The binder covers a largely hydrophobic surface on a PAS domain-containing protein from a Dehalococcoidia bacterium. This surface takes in the target's N-terminal helix, the face and edge of a β-sheet, and neighbouring loops. The binder is a 94-residue minibinder that lays its second strand along the sheet's edge and its first helix across the face.

Target sequence: MSITRMLDLMNDAPYGVYAVDMDQRIVFWNHCAERILGHKRHDVIGRRCYQVCASIPEEGDDPVCLNGCPSIKLAREGIIPPVVHVRMLCSSGERKPVTVTPLLIDQDDEQKLLVHLFHVKTNDARAKSVAEDVHSVFSTKPELAETPHDKHKPLTMRELEVLRLLAMALEAKEIAERLDLSSHTILNHIRNARLKLNAKNRLEAVLAAQRRGLL

Starting binder sequence: MRATLYIIRIRDKSTGETIRIRSFREDLERLIRFAAEERKEKGSLTKEDLSFGLTREGLEELQRRMPDLEIEVEEVEVEVEELANGGRRVRIVR

Folding the sequences together gives this model.
Amino acid sequence: MSITRMLDLMNDAPYGVYAVDMDQRIVFWNHCAERILGHKRHDVIGRRCYQVCASIPEEGDDPVCLNGCPSIKLAREGIIPPVVHVRMLCSSGERKPVTVTPLLIDQDDEQKLLVHLFHVKTNDARAKSVAEDVHSVFSTKPELAETPHDKHKPLTMRELEVLRLLAMALEAKEIAERLDLSSHTILNHIRNARLKLNAKNRLEAVLAAQRRGLL
Amino acid sequence: MRATLYIIRIRDKSTGETIRIRSFREDLERLIRFAAEERKEKGSLTKEDLSFGLTREGLEELQRRMPDLEIEVEEVEVEVEELANGGRRVRIVR
Repeated sequence: MSITRMLDLMNDAPYGVYAVDMDQRIVFWNHCAERILGHKRHDVIGRRCYQVCASIPEEGDDPVCLNGCPSIKLAREGIIPPVVHVRMLCSSGERKPVTVTPLLIDQDDEQKLLVHLFHVKTNDARAKSVAEDVHSVFSTKPELAETPHDKHKPLTMRELEVLRLLAMALEAKEIAERLDLSSHTILNHIRNARLKLNAKNRLEAVLAAQRRGLL
Repeated sequence: MRATLYIIRIRDKSTGETIRIRSFREDLERLIRFAAEERKEKGSLTKEDLSFGLTREGLEELQRRMPDLEIEVEEVEVEVEELANGGRRVRIVR
């Protein structure tokens, strides 16, 4: 209760704020995080942070949290994580370079949260130039440039979620039951994901997303 | 190396629930400095913007705005051991 109220106080902070529990689930996402990254709060709450932010180190191409978040491992032990510089995935498909400052929060010695305070690097023109060069090389990978119509229109969070469940061989009806949505809604998400991936069918959409590291 | 650890305790007077926040003062001050610079490029900082800084000044403003919270700030001098994975283990020296 008091943790929730404290987090709500940060809703209008002038920097991005999100909080994760020790299982990497997002429990808070403020207005500035919505503006910076484009992901809406109702689409991200309850999701794992690596499914949303998909952070890549500023100087590399490997996802930070693929096999467990280094910062969450530290937070579980009560060790304060480092300030990190990463490129976070926006809902647009663009990556933005951000600096992330950690807060370690405890309630009654039982509940731990790792709060991420982040801002876009604004005075890092040289780092921006290098990051843009790396992104340009990365963006020329074949699986990303199949159709001009959809290459600037990223998959939404719900489309990615549906693709992940399709990759687990669930049918649209089963996905609808799991997500508490209508089958019609799921079929629309599948169709939109297919079009964005330039895929002829569901299987090819899943494979295209896997080749792009989205799953 | 030496650093100042903020230990911020917030008690909700209506429920009696408390939380504890730990972060380095220098990290929070750096964050606010960057946010202030970005705001100057797009407009002026407001008092409300500063109140979210989790610095001593910002927390005092937050306390004034939210009288049903009780906010205590303890600044603790610590030795910091930087681990190979970037983690920062602390040992209190005062």

Every structure and effect described here is computed, and none has been confirmed by experiment. All mutations are in the binder, and each mutant is built on, and compared with, the running best.

## Mutant 1: position 82

Basically, p.Glu82Asp pushes predicted binding upward. Position 82 lies in the binder's third strand, and neither glutamate nor the shorter aspartate makes a lasting contact with the target.

The binder resettles, bringing its Arg22 against target Ile80 and its Leu54 against target Met6, while its Leu83 leaves target Ile79. The benefit is presumably indirect, since local contacts do not explain it. This mutant becomes the running best.

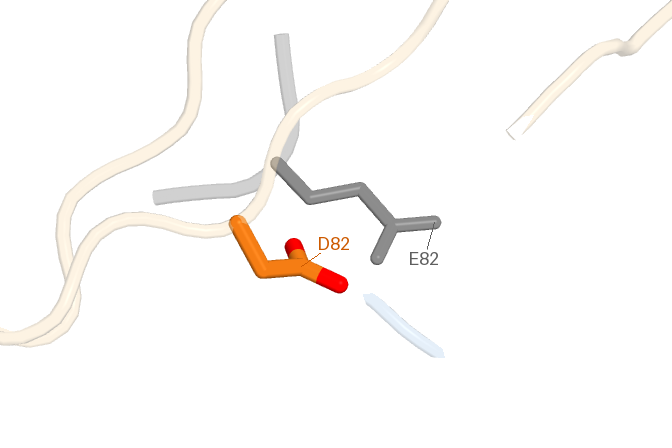
Close-up of p.Glu82Asp, with the old side chain gray and the new one orange; target residues, blue in these close-ups, are too distant to be drawn here. In every panel, a dashed line is a polar contact in that particular model; the discussion ignores those that don't recur across predictions.

## Mutant 2: positions 38, 39 and 86

The combination of p.Glu38Arg, p.Arg39Gln and p.Gly86Asn has this predicted consequence for complex formation: a loss. In the first helix, Arg38 gains a hydrogen bond to the backbone of target Pro14 but sits near the like charge of target Arg35. Gln39 only grazes Pro14, which the old arginine rested against, and Asn86, in the fourth strand, brushes target Pro82.

Repulsion and weaker packing may outweigh the new bond, although the mutations cannot be judged separately.

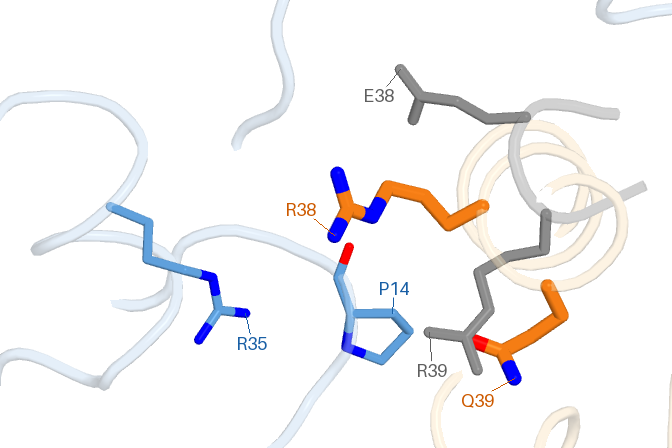
Close-up of p.Glu38Arg and p.Arg39Gln with target Pro14 and Arg35.

## Mutant 3: positions 19, 34 and 47

Change: p.Ile19Leu, p.Phe34Glu and p.Lys47Glu. Predicted effect on the binder's hold on the target: looser. In the second strand, Leu19 keeps target Ile3, Met6 and Gln107 but gives up Met1 and Ser2. Glu34, in the first helix, adds a hydrogen bond to target His119, while position 47 in the second helix stays out of contact.

Leucine branches differently from isoleucine and may fit the target's N-terminus less well, but any of these mutations could contribute.

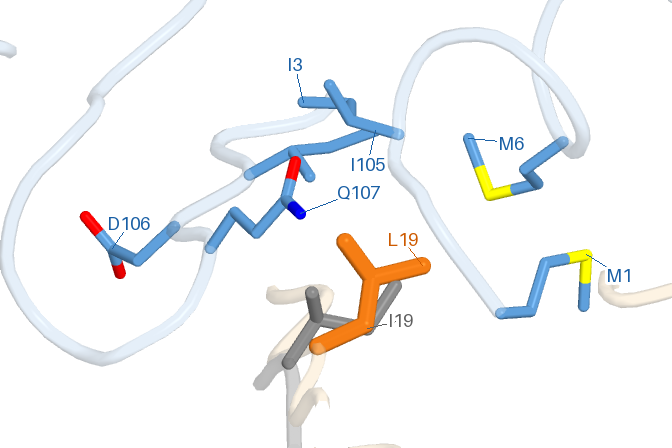
Close-up of p.Ile19Leu with target Met1, Ile3, Met6 and Gln107.

## Mutant 4: positions 10, 22 and 34

Together, p.Ile10Val, p.Arg22Ile and p.Phe34Trp push predicted binding downward. Val10, in the first strand, still meets target Met1, and Trp34 extends from target His119 to Tyr15 and Thr122.

In the second strand, Ile22 retains backbone pairing with target Leu104, but loses arginine's salt bridge to target Asp106 and hydrogen bond to the Gly78 backbone. Isoleucine's side chain can form neither, making it a plausible but unproven cause.

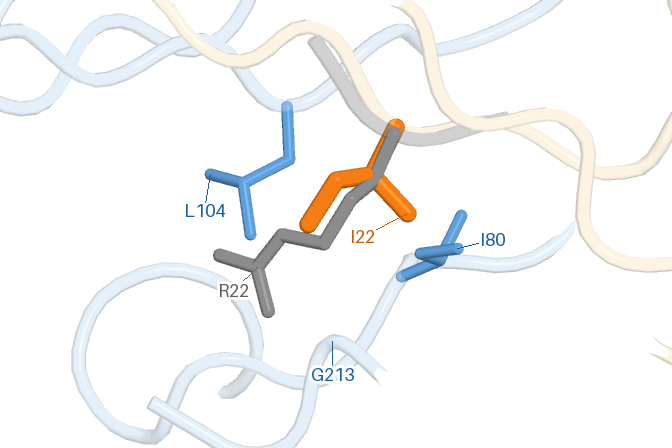
Close-up of p.Arg22Ile with target Ile80 and Leu104.

## Mutant 5: position 34

For p.Phe34Arg, the predicted consequence for complex formation is no real difference. The phenyl ring lay against target His119, whereas the arginine hydrogen-bonds to target Thr99 in a shifted pose. A polar contact seems able to stand in for the ring here. The running best keeps Phe34.

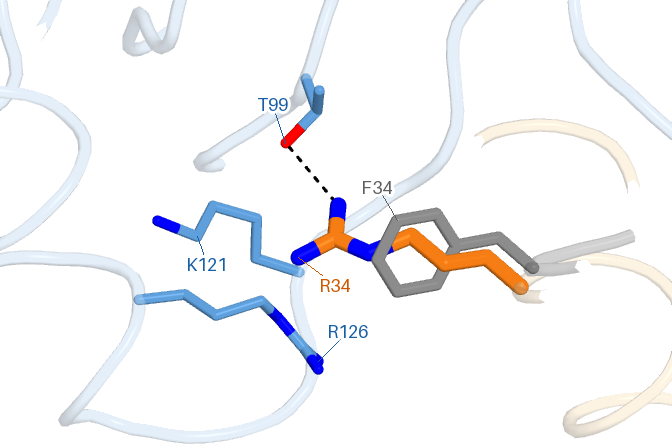
Close-up of p.Phe34Arg with target Thr99, Lys121 and Arg126.

## Mutant 6: position 69

Change: p.Leu69Phe. Predicted effect on the binder's hold: far looser. Leu69, in the third strand, nestles against target Met1, but Phe69 leans on target Arg5 instead. Binder Ile10 and Glu17 also lose Met1, and Glu17 turns to target Ser2 and Gln107.

The larger, rigid ring probably disrupts the snug hydrophobic setting around the target's first residue.

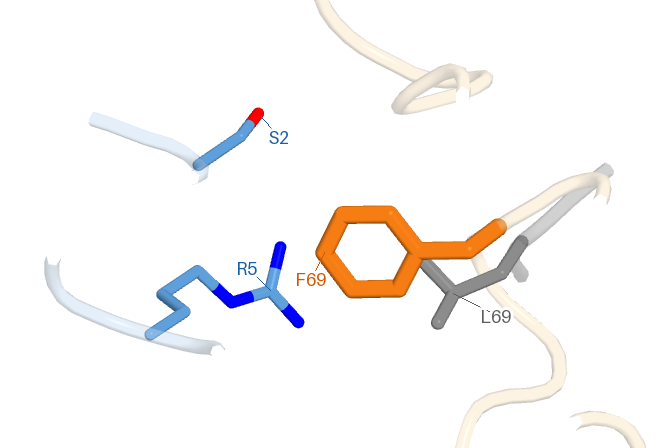
Close-up of p.Leu69Phe with target Ser2 and Arg5.

## Mutant 7: positions 31, 68 and 90

Basically, p.Leu31Asn, p.Asp68Ser and p.Val90Leu push predicted binding downward. Leu31, in the first helix, contacts target Tyr15 and Leu117. Asn31 lets go of Tyr15, picks up target Thr101 and hydrogen-bonds to His119. In a loop, Ser68 loses aspartate's salt bridge to target Arg5, and Leu90, in the fourth strand, loses a faint touch on target Ile79.

Either a polar group on a greasy patch or the missing charge pair could be costly, and this mutant cannot distinguish them.

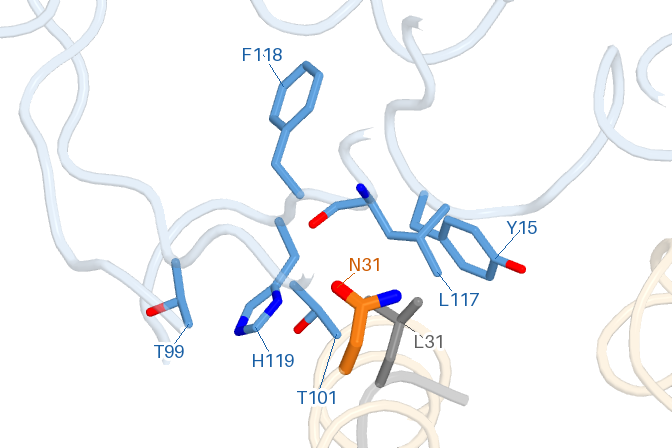
Close-up of p.Leu31Asn with target Tyr15, Thr101, Leu117 and His119.

## Mutant 8: position 31

With p.Leu31Ala, predicted complex formation shows essentially no difference. Alanine gives up target Tyr15 and Leu117 and meets Thr101 as the binder adjusts. Leucine's bulk thus appears dispensable, at least when the replacement is small and nonpolar. The running best keeps Leu31.

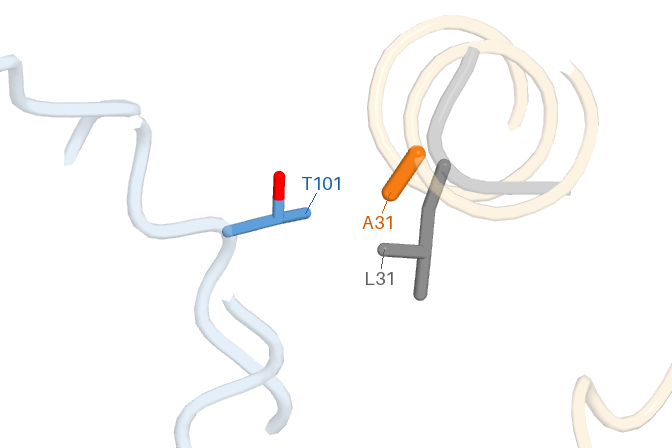
Close-up of p.Leu31Ala with target Thr101.

## Mutant 9: position 31

Change: p.Leu31Tyr. Predicted effect on the hold: looser. Tyrosine keeps target Tyr15 and Leu117 and adds Thr101 and Phe118. However, the pose moves, separating binder Ile19 from target Gln107 and binder Leu54 from target Met6.

The ring may be too large to fit without displacing the binder. Touching more of the target locally need not improve the whole interface.

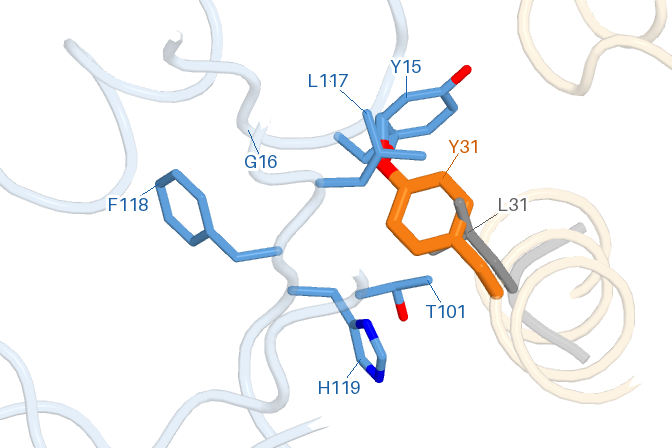
Close-up of p.Leu31Tyr with target Tyr15, Thr101, Leu117 and Phe118.

## Mutant 10: position 22

On its own, p.Arg22Val pushes predicted binding sharply downward. Valine preserves backbone pairing with target Leu104 and contact with Ile80. It loses the Asp106 salt bridge, the Gly78 hydrogen bond and the packing against Leu104. Binder Arg88 also withdraws from target Leu74 and Ile79.

Together with the isoleucine in mutant 4, this suggests that strand pairing is not enough, and that the site needs arginine's reach and charge.

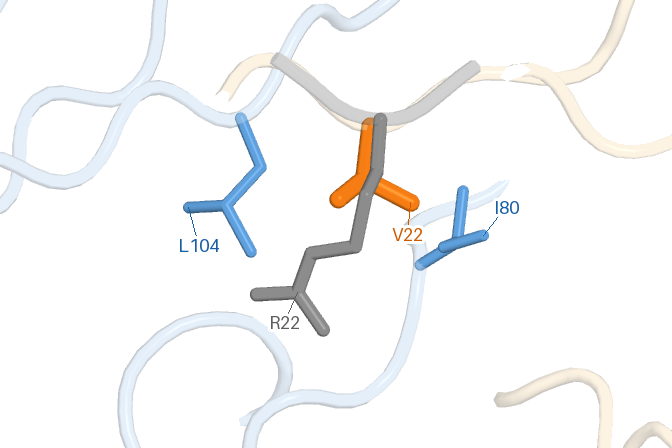
Close-up of p.Arg22Val with target Ile80 and Leu104.

## Mutant 11: position 31

The predicted consequence of p.Leu31Asp for complex formation is a large loss. Aspartate stays against target Leu117 and hydrogen-bonds to His119, but leaves Tyr15. Further away, binder Arg88 loses its grip on target Leu74, Ile79 and Ile80.

Since alanine also leaves Tyr15 and is tolerated, the likelier cost is stripping water from a charged group beside a hydrophobic surface. The asparagine in mutant 7 fits that reading.

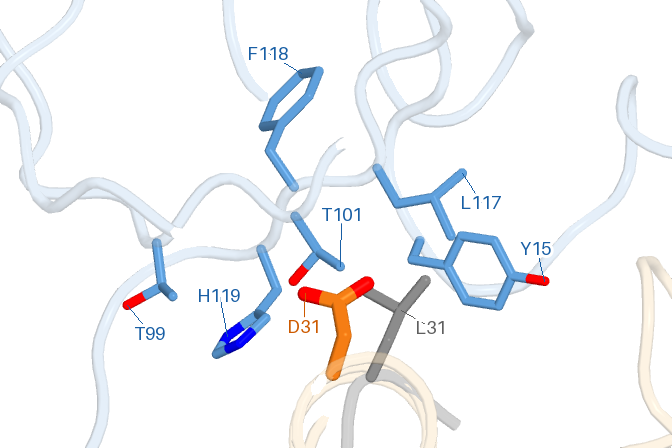
Close-up of p.Leu31Asp with target Tyr15, Leu117 and His119.

## Mutant 12: positions 17, 27 and 34

Change: p.Glu17Leu, p.Asp27Glu and p.Phe34Ser. Predicted effect on the hold: much looser. In the second strand, Glu17 pairs its backbone with target Met1, whereas Leu17 only skims Met1, Gln107 and Asp108. In the first helix, Glu27 keeps target Val83, but Ser34 hardly reaches His119.

Weakening two separate parts of the interface at once may explain the drop, though no mutation can be singled out.

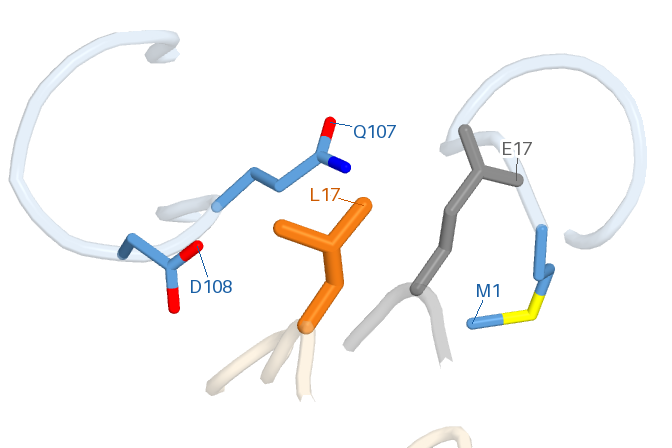
Close-up of p.Glu17Leu with target Met1, Gln107 and Asp108.

## Mutant 13: position 88

Basically, p.Arg88Lys pushes predicted binding downward. From the fourth strand, Arg88 lies against target Leu74, Ile79 and Pro82 and hydrogen-bonds to the backbones of Ile80 and Pro81. Lysine makes only glancing contact with this loop.

The charge is unchanged, so what probably matters is arginine's flat guanidinium group, which can both pack and donate several hydrogen bonds.

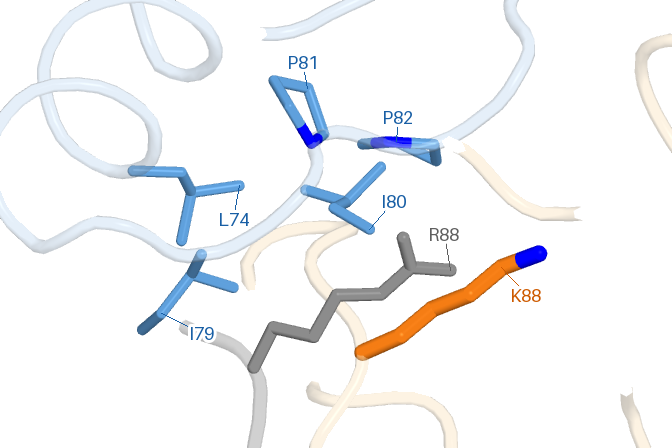
Close-up of p.Arg88Lys with target Leu74, Ile79, Ile80, Pro81 and Pro82.

## Mutant 14: positions 3, 34 and 35

The combination of p.Ala3Met, p.Phe34Arg and p.Ala35Val has this predicted consequence for complex formation: a gain. Met3, in the first strand, makes no lasting target contact, and Arg34 rests against target His119 as phenylalanine did. In the first helix, Val35 presses against target Pro14 and Tyr15, which alanine only grazed. The pose holds, and binder Asp49 also reaches Pro14.

Arg34 alone made no real difference, so valine filling a small hydrophobic gap is an attractive explanation, though it is not tested separately. All three mutations enter the running best.

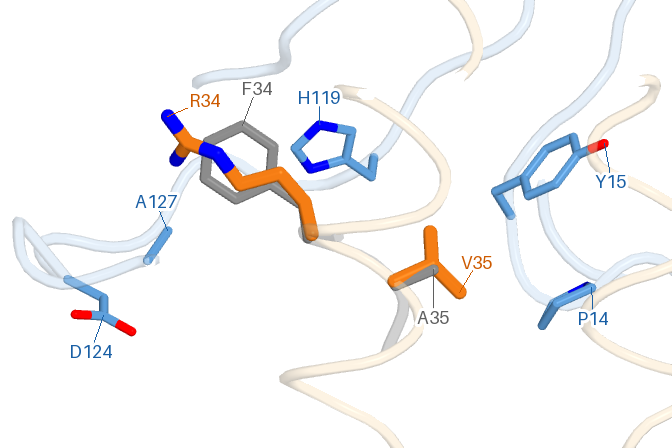
Close-up of p.Phe34Arg and p.Ala35Val with target Pro14, Tyr15 and His119.

## Mutant 15: positions 18, 32 and 65

Change: p.Thr18Ser, p.Ile32Phe and p.Arg65Lys. Predicted effect on the hold: neither tighter nor looser. In the second strand, Ser18 hydrogen-bonds to target Asp108, where threonine only brushed Met1 and Gln107. Phe32, in the first helix, firms up contact with target Tyr15 and adds Phe138. Position 65, in the third helix, stays clear of the target.

Meanwhile, binder Glu17 loses target Met1 and binder Asp49 loses target Pro14, so gains and losses may cancel. The running best is unchanged.

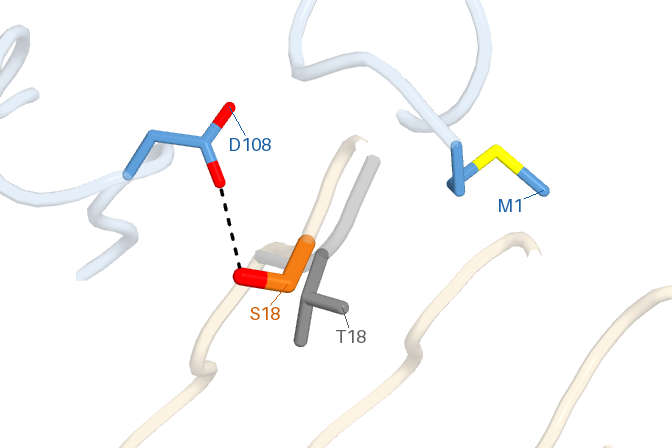
Close-up of p.Thr18Ser with target Met1 and Asp108.

## Mutant 16: position 52

Basically, p.Phe52Pro leaves predicted binding about where it was. Phe52, in the second helix, spreads over target Leu9, Met10 and Asp12 through Tyr15, and its backbone hydrogen-bonds to Tyr15. Proline merely brushes Tyr15.

The binder shifts, and its Thr18 pairs with the backbone of target Asp108, but the contacts do not really explain why so large a sacrifice is tolerated. Phe52 stays in the running best.

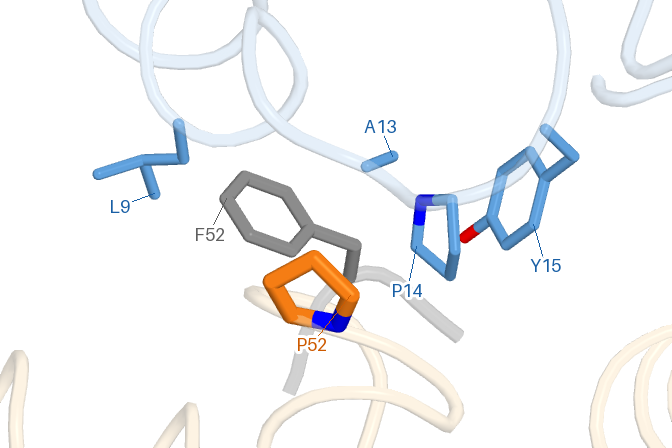
Close-up of p.Phe52Pro with target Leu9, Ala13, Pro14 and Tyr15.

## What this target wants

The best design overall is mutant 14, which carries p.Ala3Met, p.Phe34Arg, p.Ala35Val and p.Glu82Asp. It is predicted to bind far better than the starting binder, and its interface is modelled with confidence.

Its sequence: MRMTLYIIRIRDKSTGETIRIRSFREDLERLIRRVAEERKEKGSLTKEDLSFGLTREGLEELQRRMPDLEIEVEEVEVEVEDLANGGRRVRIVR

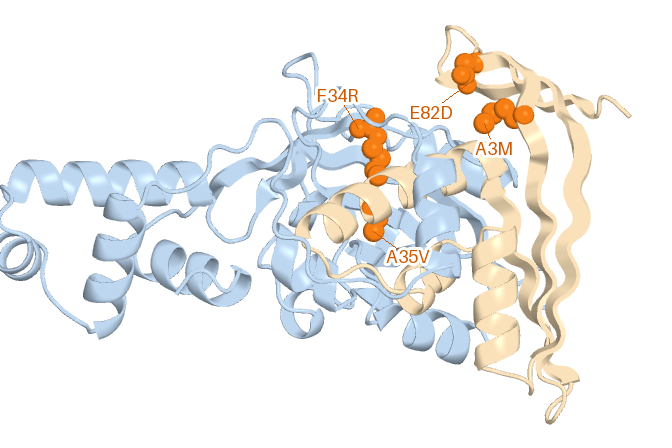
The whole final complex, with the target pale blue, the binder pale orange and the side chains that differ from the start as orange spheres.

The predictions favor a binder strand paired with target Leu104 and Asp106, supported by two arginines. Binder Arg22 spans target Asp106 and the Gly78 backbone, while binder Arg88 grips the target loop around Ile80. Short, branched side chains at 22 and lysine at 88 are disfavored.

Hydrophobic sites appear to reward fit more than size. The predictions favor leucine over phenylalanine at binder position 69, beside target Met1, and leucine or alanine at 31, over the target's sheet, where tyrosine and especially aspartate are best avoided. More tentatively, they favor valine at 35 against target Pro14 and Tyr15, isoleucine at 19, and keeping positive charge away from target Arg35.

Binder position 34 accepts phenylalanine or arginine, and position 52 is more forgiving than its broad contact suggests. Positions off the interface, such as 82, also deserve attention, because they can change how the whole binder is predicted to sit.